# Minibinder designs against an actinomycete cupin

The target is a cupin domain-containing protein from Actinomycetota, possibly a single domain of it.

Target sequence: MHVSKADVPPTLPGFAARAVGDLPTLWEGFAKLVGVGLDITAFGVNIMDLPPDYATTPHDESETGQQELYVALRGAGAVVIDGERHRLDGEHLVAVDAGTGRVLSSGPEGLRVLCIGGVPGGVYERPAWTSDA

Starting binder: MNLLEQLREAFRNEDEEEFRRLLMRLFRLLERAAKDGDTDPEELLKEFRELLEVVEELASKTKNPEIKRALMDFIFQFTRLMRQFEDRFRR

This is the structural model for those sequences.
């Protein structure tokens, strides 16, 4: 299996829309390449289908400088930081700064997680009305 | 013996520690090549494709849970690397 350009439909002017099942994937859907499939260049974004009771290796994003947001699309799990579990499910979000080590952990039902990464202060500037208070 | 042949031998021997070590070594070589501005993108993609084909083959053959976990860990790290490669406009 490998990433195939034949699995990436052409974009249309001004937008792209794809079902998750139509995204290019790695490892039979373990990783779904959202940015590639939707031609997103403003930030990094992928979906990971973590099997039940799985935990990633510890990692961070210091190489990229990316702040990362995790959104549970299906199932539940946690983001583990310094040994502390921070719930991740349909009602709980976790954001992690680039230099902070983390592990993504899935529960007994597995976890489909959307992972969004962007460099603070990069090309995207937050609108003034969204100021962080 | 090249690294892919060594990986296949560790797989055949069910040498879990050596398999994980070799797989991570292959990943780090690709990671360095991807970050090296002088690497031909087409040659890099060819190397990625070759490694993924081996990983997929071994994943389909293994019943050893530790080997399977090592392969899953590899794919997770590889996906993050792919994101970095495509994120070339984010500076």
């Amino acid at each position: 299996m490998h990433v195939s350009k034949a699995d990436v439909p052409p974009t249309l002017p001004g937008f792209a829309a794809r079902a998750v099942g139509d995204l290019p994937t790695l490892w039979e859907g373990f990783a779904k390449l959202v940015g590639v499939g939707l031609d997103i260049t403003a930030f990094g974004v992928n979906i990971m289908d973590l099997p039940p009771d799985y935990a990633t290796t510890p990692h961070d994003e210091s190489e990229t400088g990316q702040q990362e947001l995790y959104v549970a699309l299906r199932g539940a799990g946690a983001v583990v930081i310094d040994g502390e579990r921070h719930r991740l499910d349909g009602e709980h979000l976790v954001a992690v700064d680039a230099g902070t080590g983390r592990v993504l952990s899935s529960g007994p039902e597995g976890l489909r997680v959307l992972c969004i990464g962007g460099v603070p202060g990069g090309v995207y500037e937050r609108p003034a009305w969204t100021s962080d208070a | 013996m090249n690294l892919l042949e060594q990986l296949r031998e560790a797989f055949r021997n069910e040498d879990e520690e050596e398999f994980r070590r070799l797989l991570m070594r292959l990943f780090r070589l690709l990671e360095r090549a991807a970050k090296d501005g002088d690497t031909d993108p087409e040659e890099l993609l060819k190397e990625f494709r070759e490694l993924l084909e081996v990983v997929e083959e071994l994943a389909s053959k293994t019943k050893n849970p530790e080997i399977k976990r090592a392969l899953m860990d590899f794919i997770f790290q590889f996906t993050r690397l792919m994101r970095q490669f495509e994120d070339r406009f984010r500076r």

Every structure and binding outcome here is a prediction from a modelled interface, and none was measured.

## Along the binder's fourth helix

The first design combined Phe76Arg + Asp87Asn + Arg90His. Binder Phe76 lay against the target's Phe30, Met48, Thr56 and His59, while Asp87 had no regular partner and Arg90 grazed target Thr41. Predicted affinity fell, and the starting binder remained the current lead. No reliable complex emerged. A charge in Phe76's largely hydrophobic site was the likeliest cause, though the substitutions were not separated.

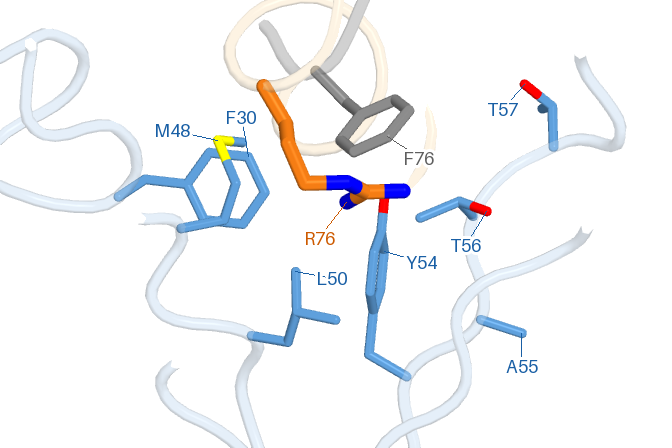
Phe76Arg, laid onto the earlier pose near target Phe30, Met48 and Thr56, with the old side chain gray, the new one orange and target residues blue. Dashes in these pictures mark polar contacts in a single prediction; some don't hold up in repeat predictions, and the text doesn't count them.

Ile75Met changed a residue resting on the target's Trp27 and Phe30. It ranked higher and became the current lead. Methionine kept both partners, and binder Leu52 and Phe74 picked up contacts with Trp27, although Ala59 lost that ring and Phe76 lost Phe30. A flexible, unbranched side chain probably fitted the aromatic pair more comfortably.

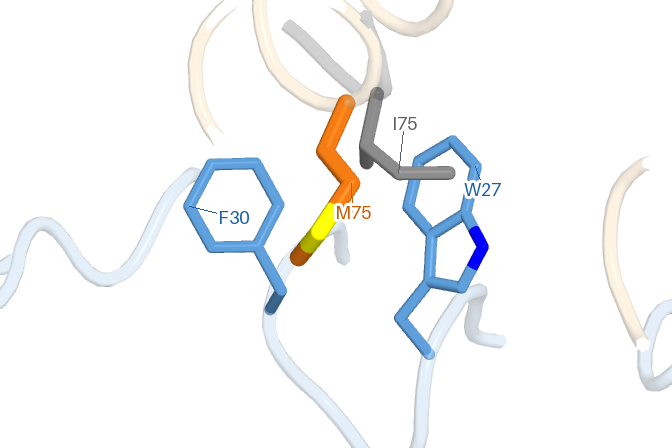
Ile75Met beside target Trp27 and Phe30.

Phe76Ile replaced the ring that now met target Met48, Thr56 and His59. Predicted binding was weaker. Isoleucine reached Phe30, Leu50 and Tyr54 but gave up His59, suggesting that hydrophobicity alone could not stand in for a broad, flat ring.

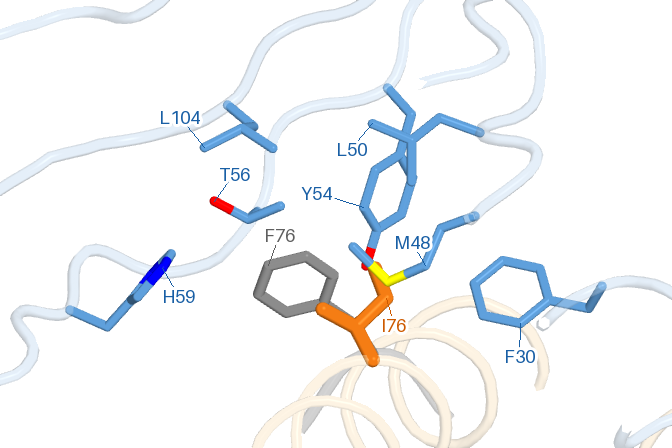
Phe76Ile among target Phe30, Met48, Tyr54, Thr56 and His59.

Arg88Lys exchanged basic residues at a helix 4 position with no consistent target contact. Predicted binding was essentially unchanged, and the substitution was not kept. Lysine found no partner either, as expected for a conservative change away from the interface.

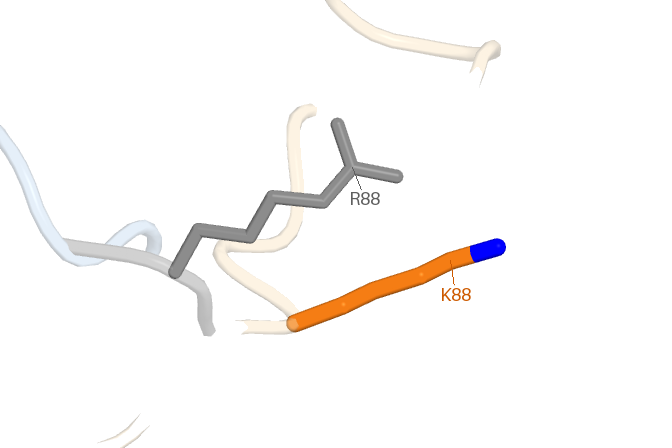
Arg88Lys, with the old binder laid onto the new pose and no target residue close enough to draw.

## Hydrophobic contacts and their polar neighbours

In Leu45Ile + Met75Ser + Arg83Lys, binder Leu45 had only brushed target Val3, and Met75 had covered Trp27 and Phe30. Arg83 had lain against Gly44, formed salt bridges with Glu61 and Glu68, and hydrogen-bonded to Gln66. Predicted affinity fell sharply, and the model settled on no dependable pose. Serine offers little surface to aromatic rings, and lysine cannot reproduce arginine's spread of hydrogen bonds, so either could have contributed.

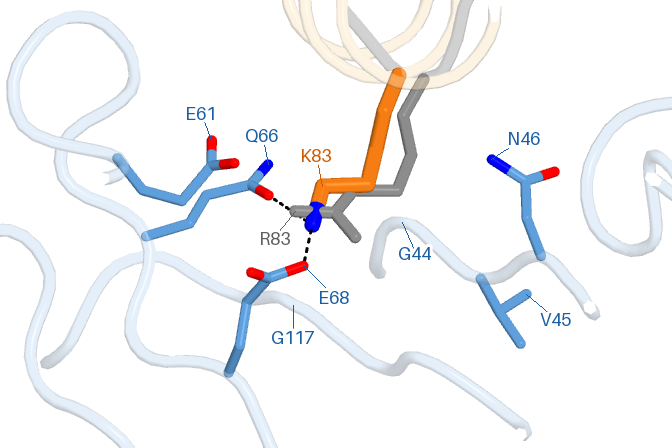
Arg83Lys near target Gly44, Glu61, Gln66 and Glu68.

Asp73Tyr + Phe74Ile + Phe76Ile altered a short stretch of helix 4. Asp73 had hydrogen-bonded to target Tyr54 and touched Thr57, Phe74 had leaned on Trp27, and Phe76 had met Met48, Thr56 and His59. The design ranked far lower, with no trustworthy placement on the target. Phe76Ile alone had cost less, so disturbing the Tyr54 or Trp27 contact probably added to the damage.

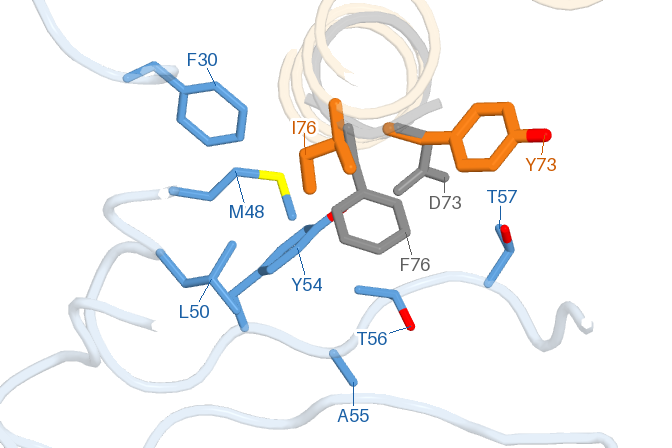
Phe76Ile and Asp73Tyr, laid onto the earlier pose near target Met48, Tyr54, Thr56 and Thr57.

Glu56Leu, in helix 3, removed an acid that touched target Trp27 and sat near the similarly charged Glu28. The design ranked level with the current lead and was set aside. Leucine contacted both residues, and binder Asp73 gained hydrogen bonds to Thr57, but the Leu52–Trp27 backbone hydrogen bond and the Arg83–Glu61 salt bridge disappeared. Any relief of repulsion may have been offset by these losses.

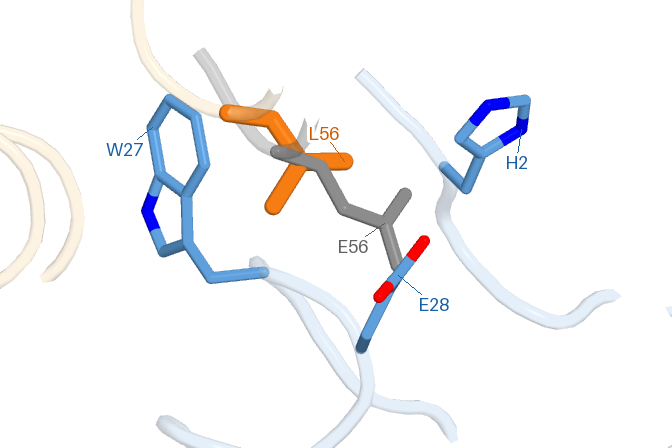
Glu56Leu beside target Trp27 and Glu28.

Arg83Ser shortened the side chain that engaged the target's Gly44, Glu61, Gln66 and Glu68. Predicted binding was reduced. Serine only skimmed Gly44 and Asn46, and the binder also lost its Asp73–Tyr54 and Phe74–Trp27 contacts. This acidic recess appeared to need a long, positively charged residue.

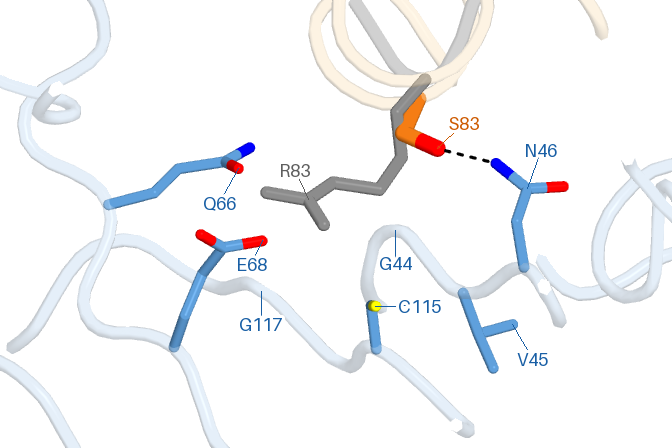
Arg83Ser near target Gly44, Asn46, Gln66 and Glu68.

## The binder's tail and third helix

Arg90Val changed a tail residue that, in the current lead, formed a salt bridge with target Asp39 and touched Thr41. Predicted affinity held steady, so arginine stayed. Valine rested on Val36 instead. An exposed salt bridge on a mobile terminus may have been worth no more than this small hydrophobic contact.

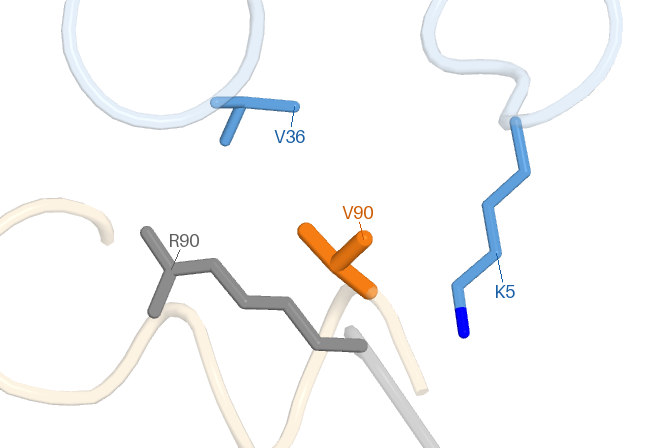
Arg90Val near target Lys5 and Val36, with the old binder laid onto the new pose.

Next came Leu45Glu + Arg69Gln + Met75Ile. Leu45 had been at the fringe of target Val3, Arg69 had hydrogen-bonded to the backbone of Ala55, and Met75 had lain on Trp27 and Phe30. Predicted binding was much weaker, and the binder could not be placed with confidence. Since the starting design had docked with Ile75, that reversion was unlikely to be the whole explanation. The lost Arg69 bond or a charge disturbing helix 3 may have mattered too.

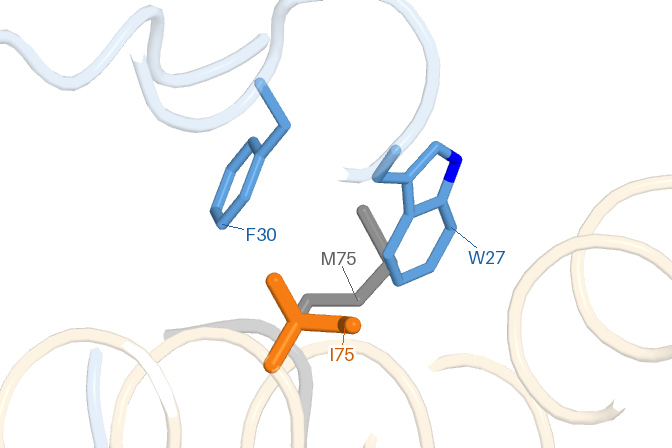
Met75Ile beside target Trp27 and Phe30.

Phe48Tyr added a hydroxyl to a helix 3 residue with no lasting target contact. The ranking hardly moved, and phenylalanine was retained. Tyrosine also stayed clear of the target, apparently leaving the hydroxyl nothing to contribute.

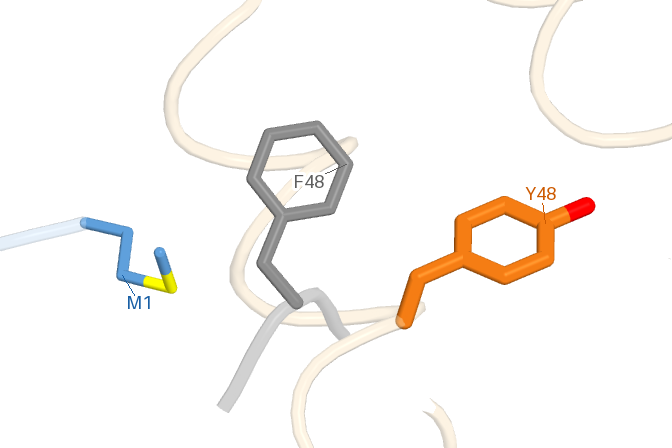
Phe48Tyr with target Met1.

Glu42Ala trimmed a helix 3 acid that only glanced off target Lys5. Predicted binding was about the same, and the current lead stood. Alanine made no regular contact, so the proximity to Lys5 had probably counted for little. Binder Leu52 and Phe74 lost contacts with Trp27 while Phe76 regained Phe30, a reminder that such contacts could shift without changing the outcome.

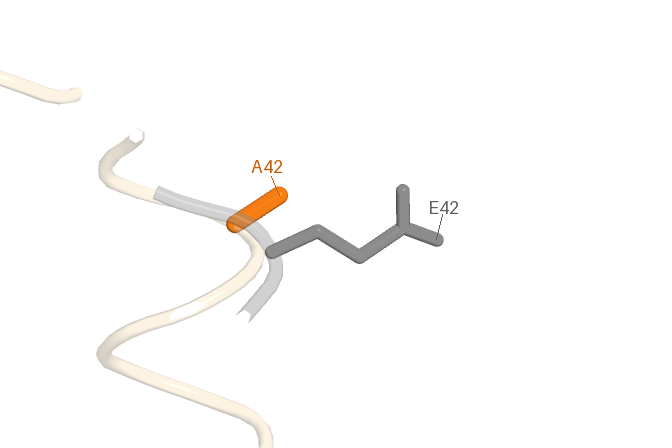
Glu42Ala, with the old binder laid onto the new pose and no target residue near enough to show.

## The centre of the interface

Thr79Met lengthened a helix 4 residue tucked against the target's Ala31, Asn46 and Met48. The substitution was expected to hurt binding. Methionine kept Ala31 but traded Asn46 and Met48 for Leu26 and Leu33, and binder Phe78 came away from Trp27. The longer chain seemed not to fit the space threonine had occupied.

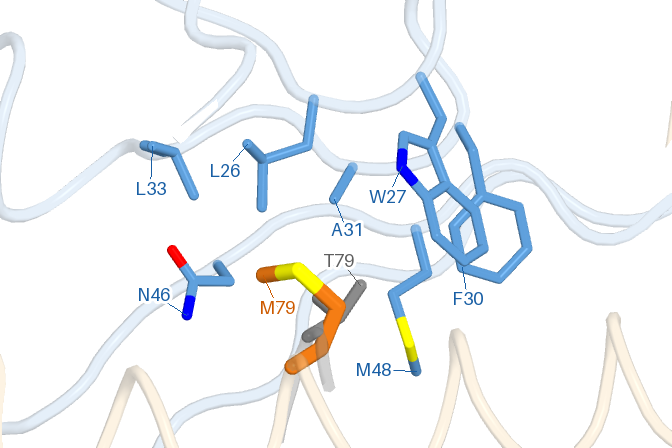
Thr79Met among target Leu26, Ala31, Leu33, Asn46 and Met48.

Phe76Gln put an amide where the ring had contacted target Met48, Thr56 and His59. Predicted affinity dropped steeply, and no convincing complex was obtained. Isoleucine had at least preserved docking, which suggested that this site needed a nonpolar side chain first and an aromatic shape second.

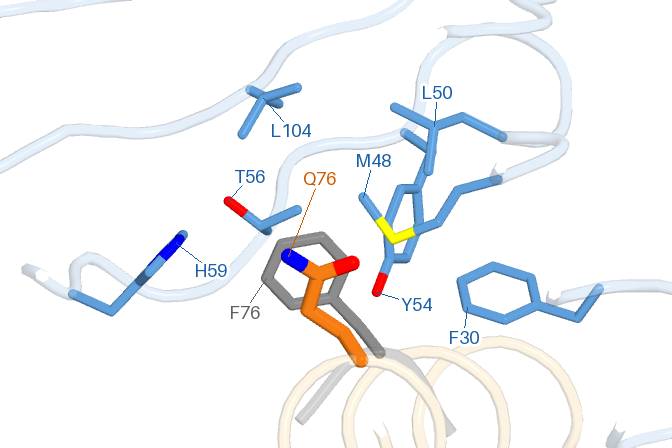
Phe76Gln near target Phe30, Met48, Thr56 and His59.

Thr79Phe placed a ring at the position facing target Ala31, Asn46 and Met48. It ranked lower than the current lead. Phenylalanine kept those partners and added Leu26, but binder Leu52 and Phe74 lost their contacts with Trp27, while Ala59 regained one. As with methionine, the extra bulk probably kept the helix from seating as well.

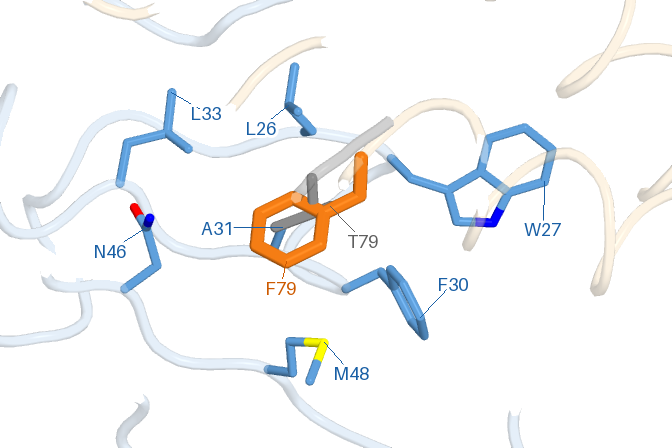
Thr79Phe among target Leu26, Ala31, Asn46 and Met48.

Glu56Gln + Ala59Leu + Met72Tyr spanned helices 3 and 4. Glu56 had touched target Trp27 close to Glu28, Ala59 had no steady partner, and Met72 had lain on Pro51 and Tyr54. Predicted binding was greatly improved, making this the current lead.

Tyr72 kept methionine's partners and added Phe30, extending the aromatic cluster. Gln56 contacted Trp27 and Glu28 without the charge repulsion, Leu59 stayed off the target, and the Arg83–Glu61 salt bridge was lost. Tyrosine was an appealing explanation, since removing the charge with Glu56Leu had made no difference, but none of these substitutions was tested alone.

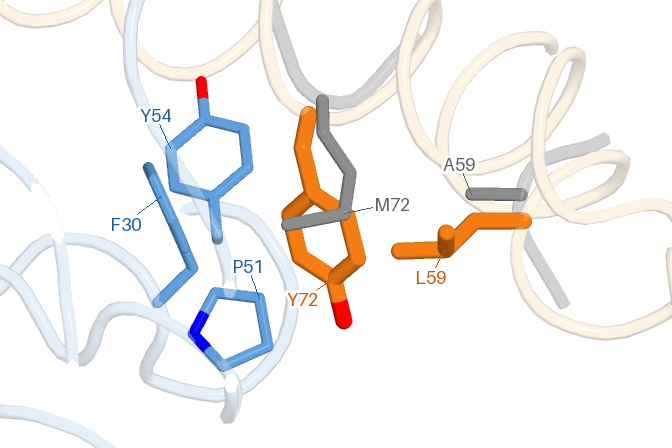
Met72Tyr and Ala59Leu, with target Phe30, Pro51 and Tyr54.

## The polar side of helix 4

Asp87His changed a residue near the end of the helix that had no regular contact. Predicted affinity rose, and the substitution was carried into the current lead. Histidine barely reached target Thr41, and binder Arg83 gained a contact with Val45. These small changes did not readily explain the gain, though removing a negative charge near an acidic target may have helped.

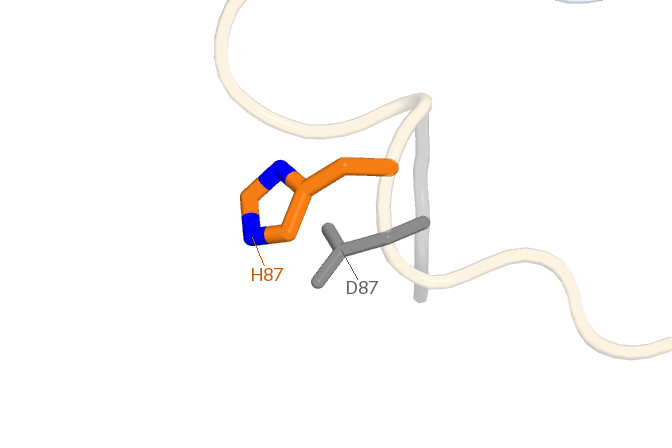
Asp87His, with no target residue close enough to draw.

Arg80Asn replaced a residue that lay along target His59, hydrogen-bonded to the backbone of Asp60 and formed a salt bridge with Glu61. Predicted binding weakened. Asparagine made only marginal contact with His59, Glu61 and Glu68. Binder Arg83 recovered its bridge to Glu61, but this apparently did not make up for the reach and charge lost at position 80.

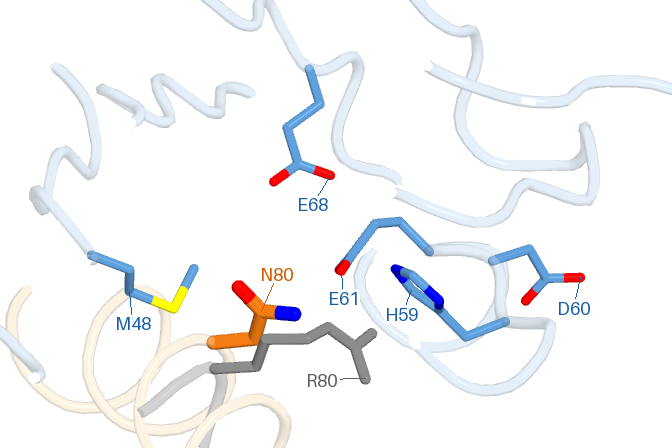
Arg80Asn near target His59, Asp60, Glu61 and Glu68.

Asp73Tyr + Gln77Tyr + Gln84His changed the helix's polar edge. Asp73 had hydrogen-bonded to target Tyr54 and touched Thr57, Gln77 had brushed Thr57, and Gln84 had rested on Thr64. The combination was expected to hurt binding badly and was not kept.

New contacts did form: Tyr73 lay on Tyr54 and Thr56, Tyr77 hydrogen-bonded to Thr57, and His84 to Glu61. However, the Asp73–Tyr54 and Arg69–Ala55 hydrogen bonds were gone. The bulky rings may have crowded this target loop. Both designs containing Tyr73 ranked far lower, although neither isolated it.

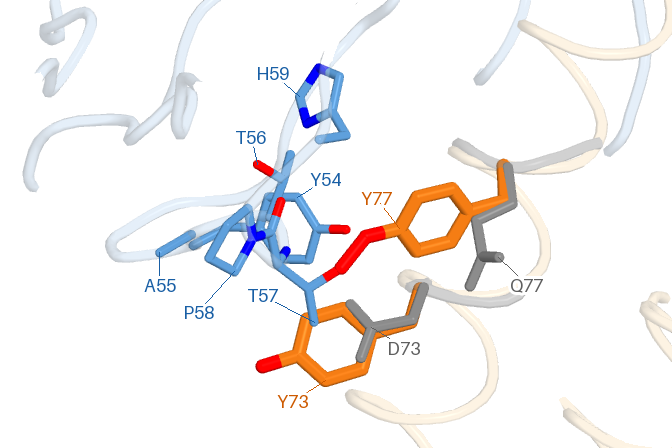
Asp73Tyr and Gln77Tyr beside target Tyr54, Ala55, Thr56 and Thr57.

## What the target wants from a binder

The best design carried Glu56Gln + Ala59Leu + Met72Tyr + Ile75Met + Asp87His. It ranked far higher than the starting binder, and its interface was modelled with confidence.

Final binder: MNLLEQLREAFRNEDEEEFRRLLMRLFRLLERAAKDGDTDPEELLKEFRELLEVVQELLSKTKNPEIKRALYDFMFQFTRLMRQFEHRFRR

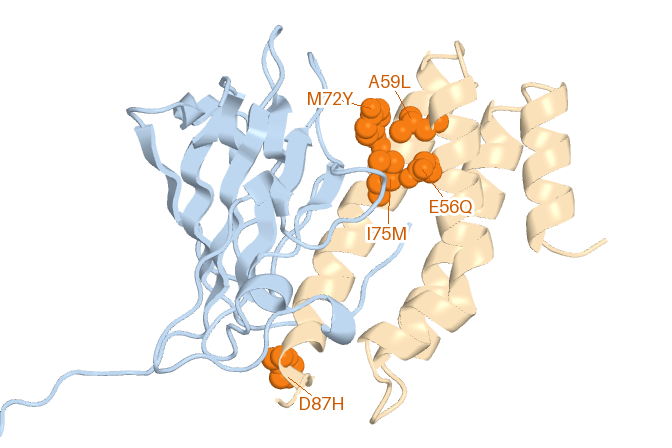
The final complex, with the target pale blue, the binder pale orange and side chains that differ from the start as orange spheres.

The predictions favored a hydrophobic centre on helix 4. Binder position 76 was best served by phenylalanine against target Met48, Thr56, His59 and Leu104, and position 75 by methionine on Trp27 and Phe30. Position 79 suited compact threonine beside Ala31 and Met48. Binder Leu52, Val55, Phe74 and Phe78 gathered around Trp27. Tyr72, on target Phe30, Pro51 and Tyr54, and Gln56, finally hydrogen-bonded to Glu28, were supported only as a group with Leu59.

Beside that centre, the predictions favored long, basic side chains: binder Arg80 for target His59, Asp60 and Glu61, and Arg83 for Gln66 and Glu68. They also preferred histidine to aspartate at 87 and, less conclusively, supported keeping the hydrogen bonds from binder Arg69 and Asp73 to target Ala55 and Tyr54.

The substitutions tried at binder positions 42, 48, 88 and 90 made little predicted difference. The predictions argued against a polar or smaller residue at 76, extra bulk at 79, short neutral residues at 80 or 83, and probably large rings crowding the target's Tyr54–Thr57 loop.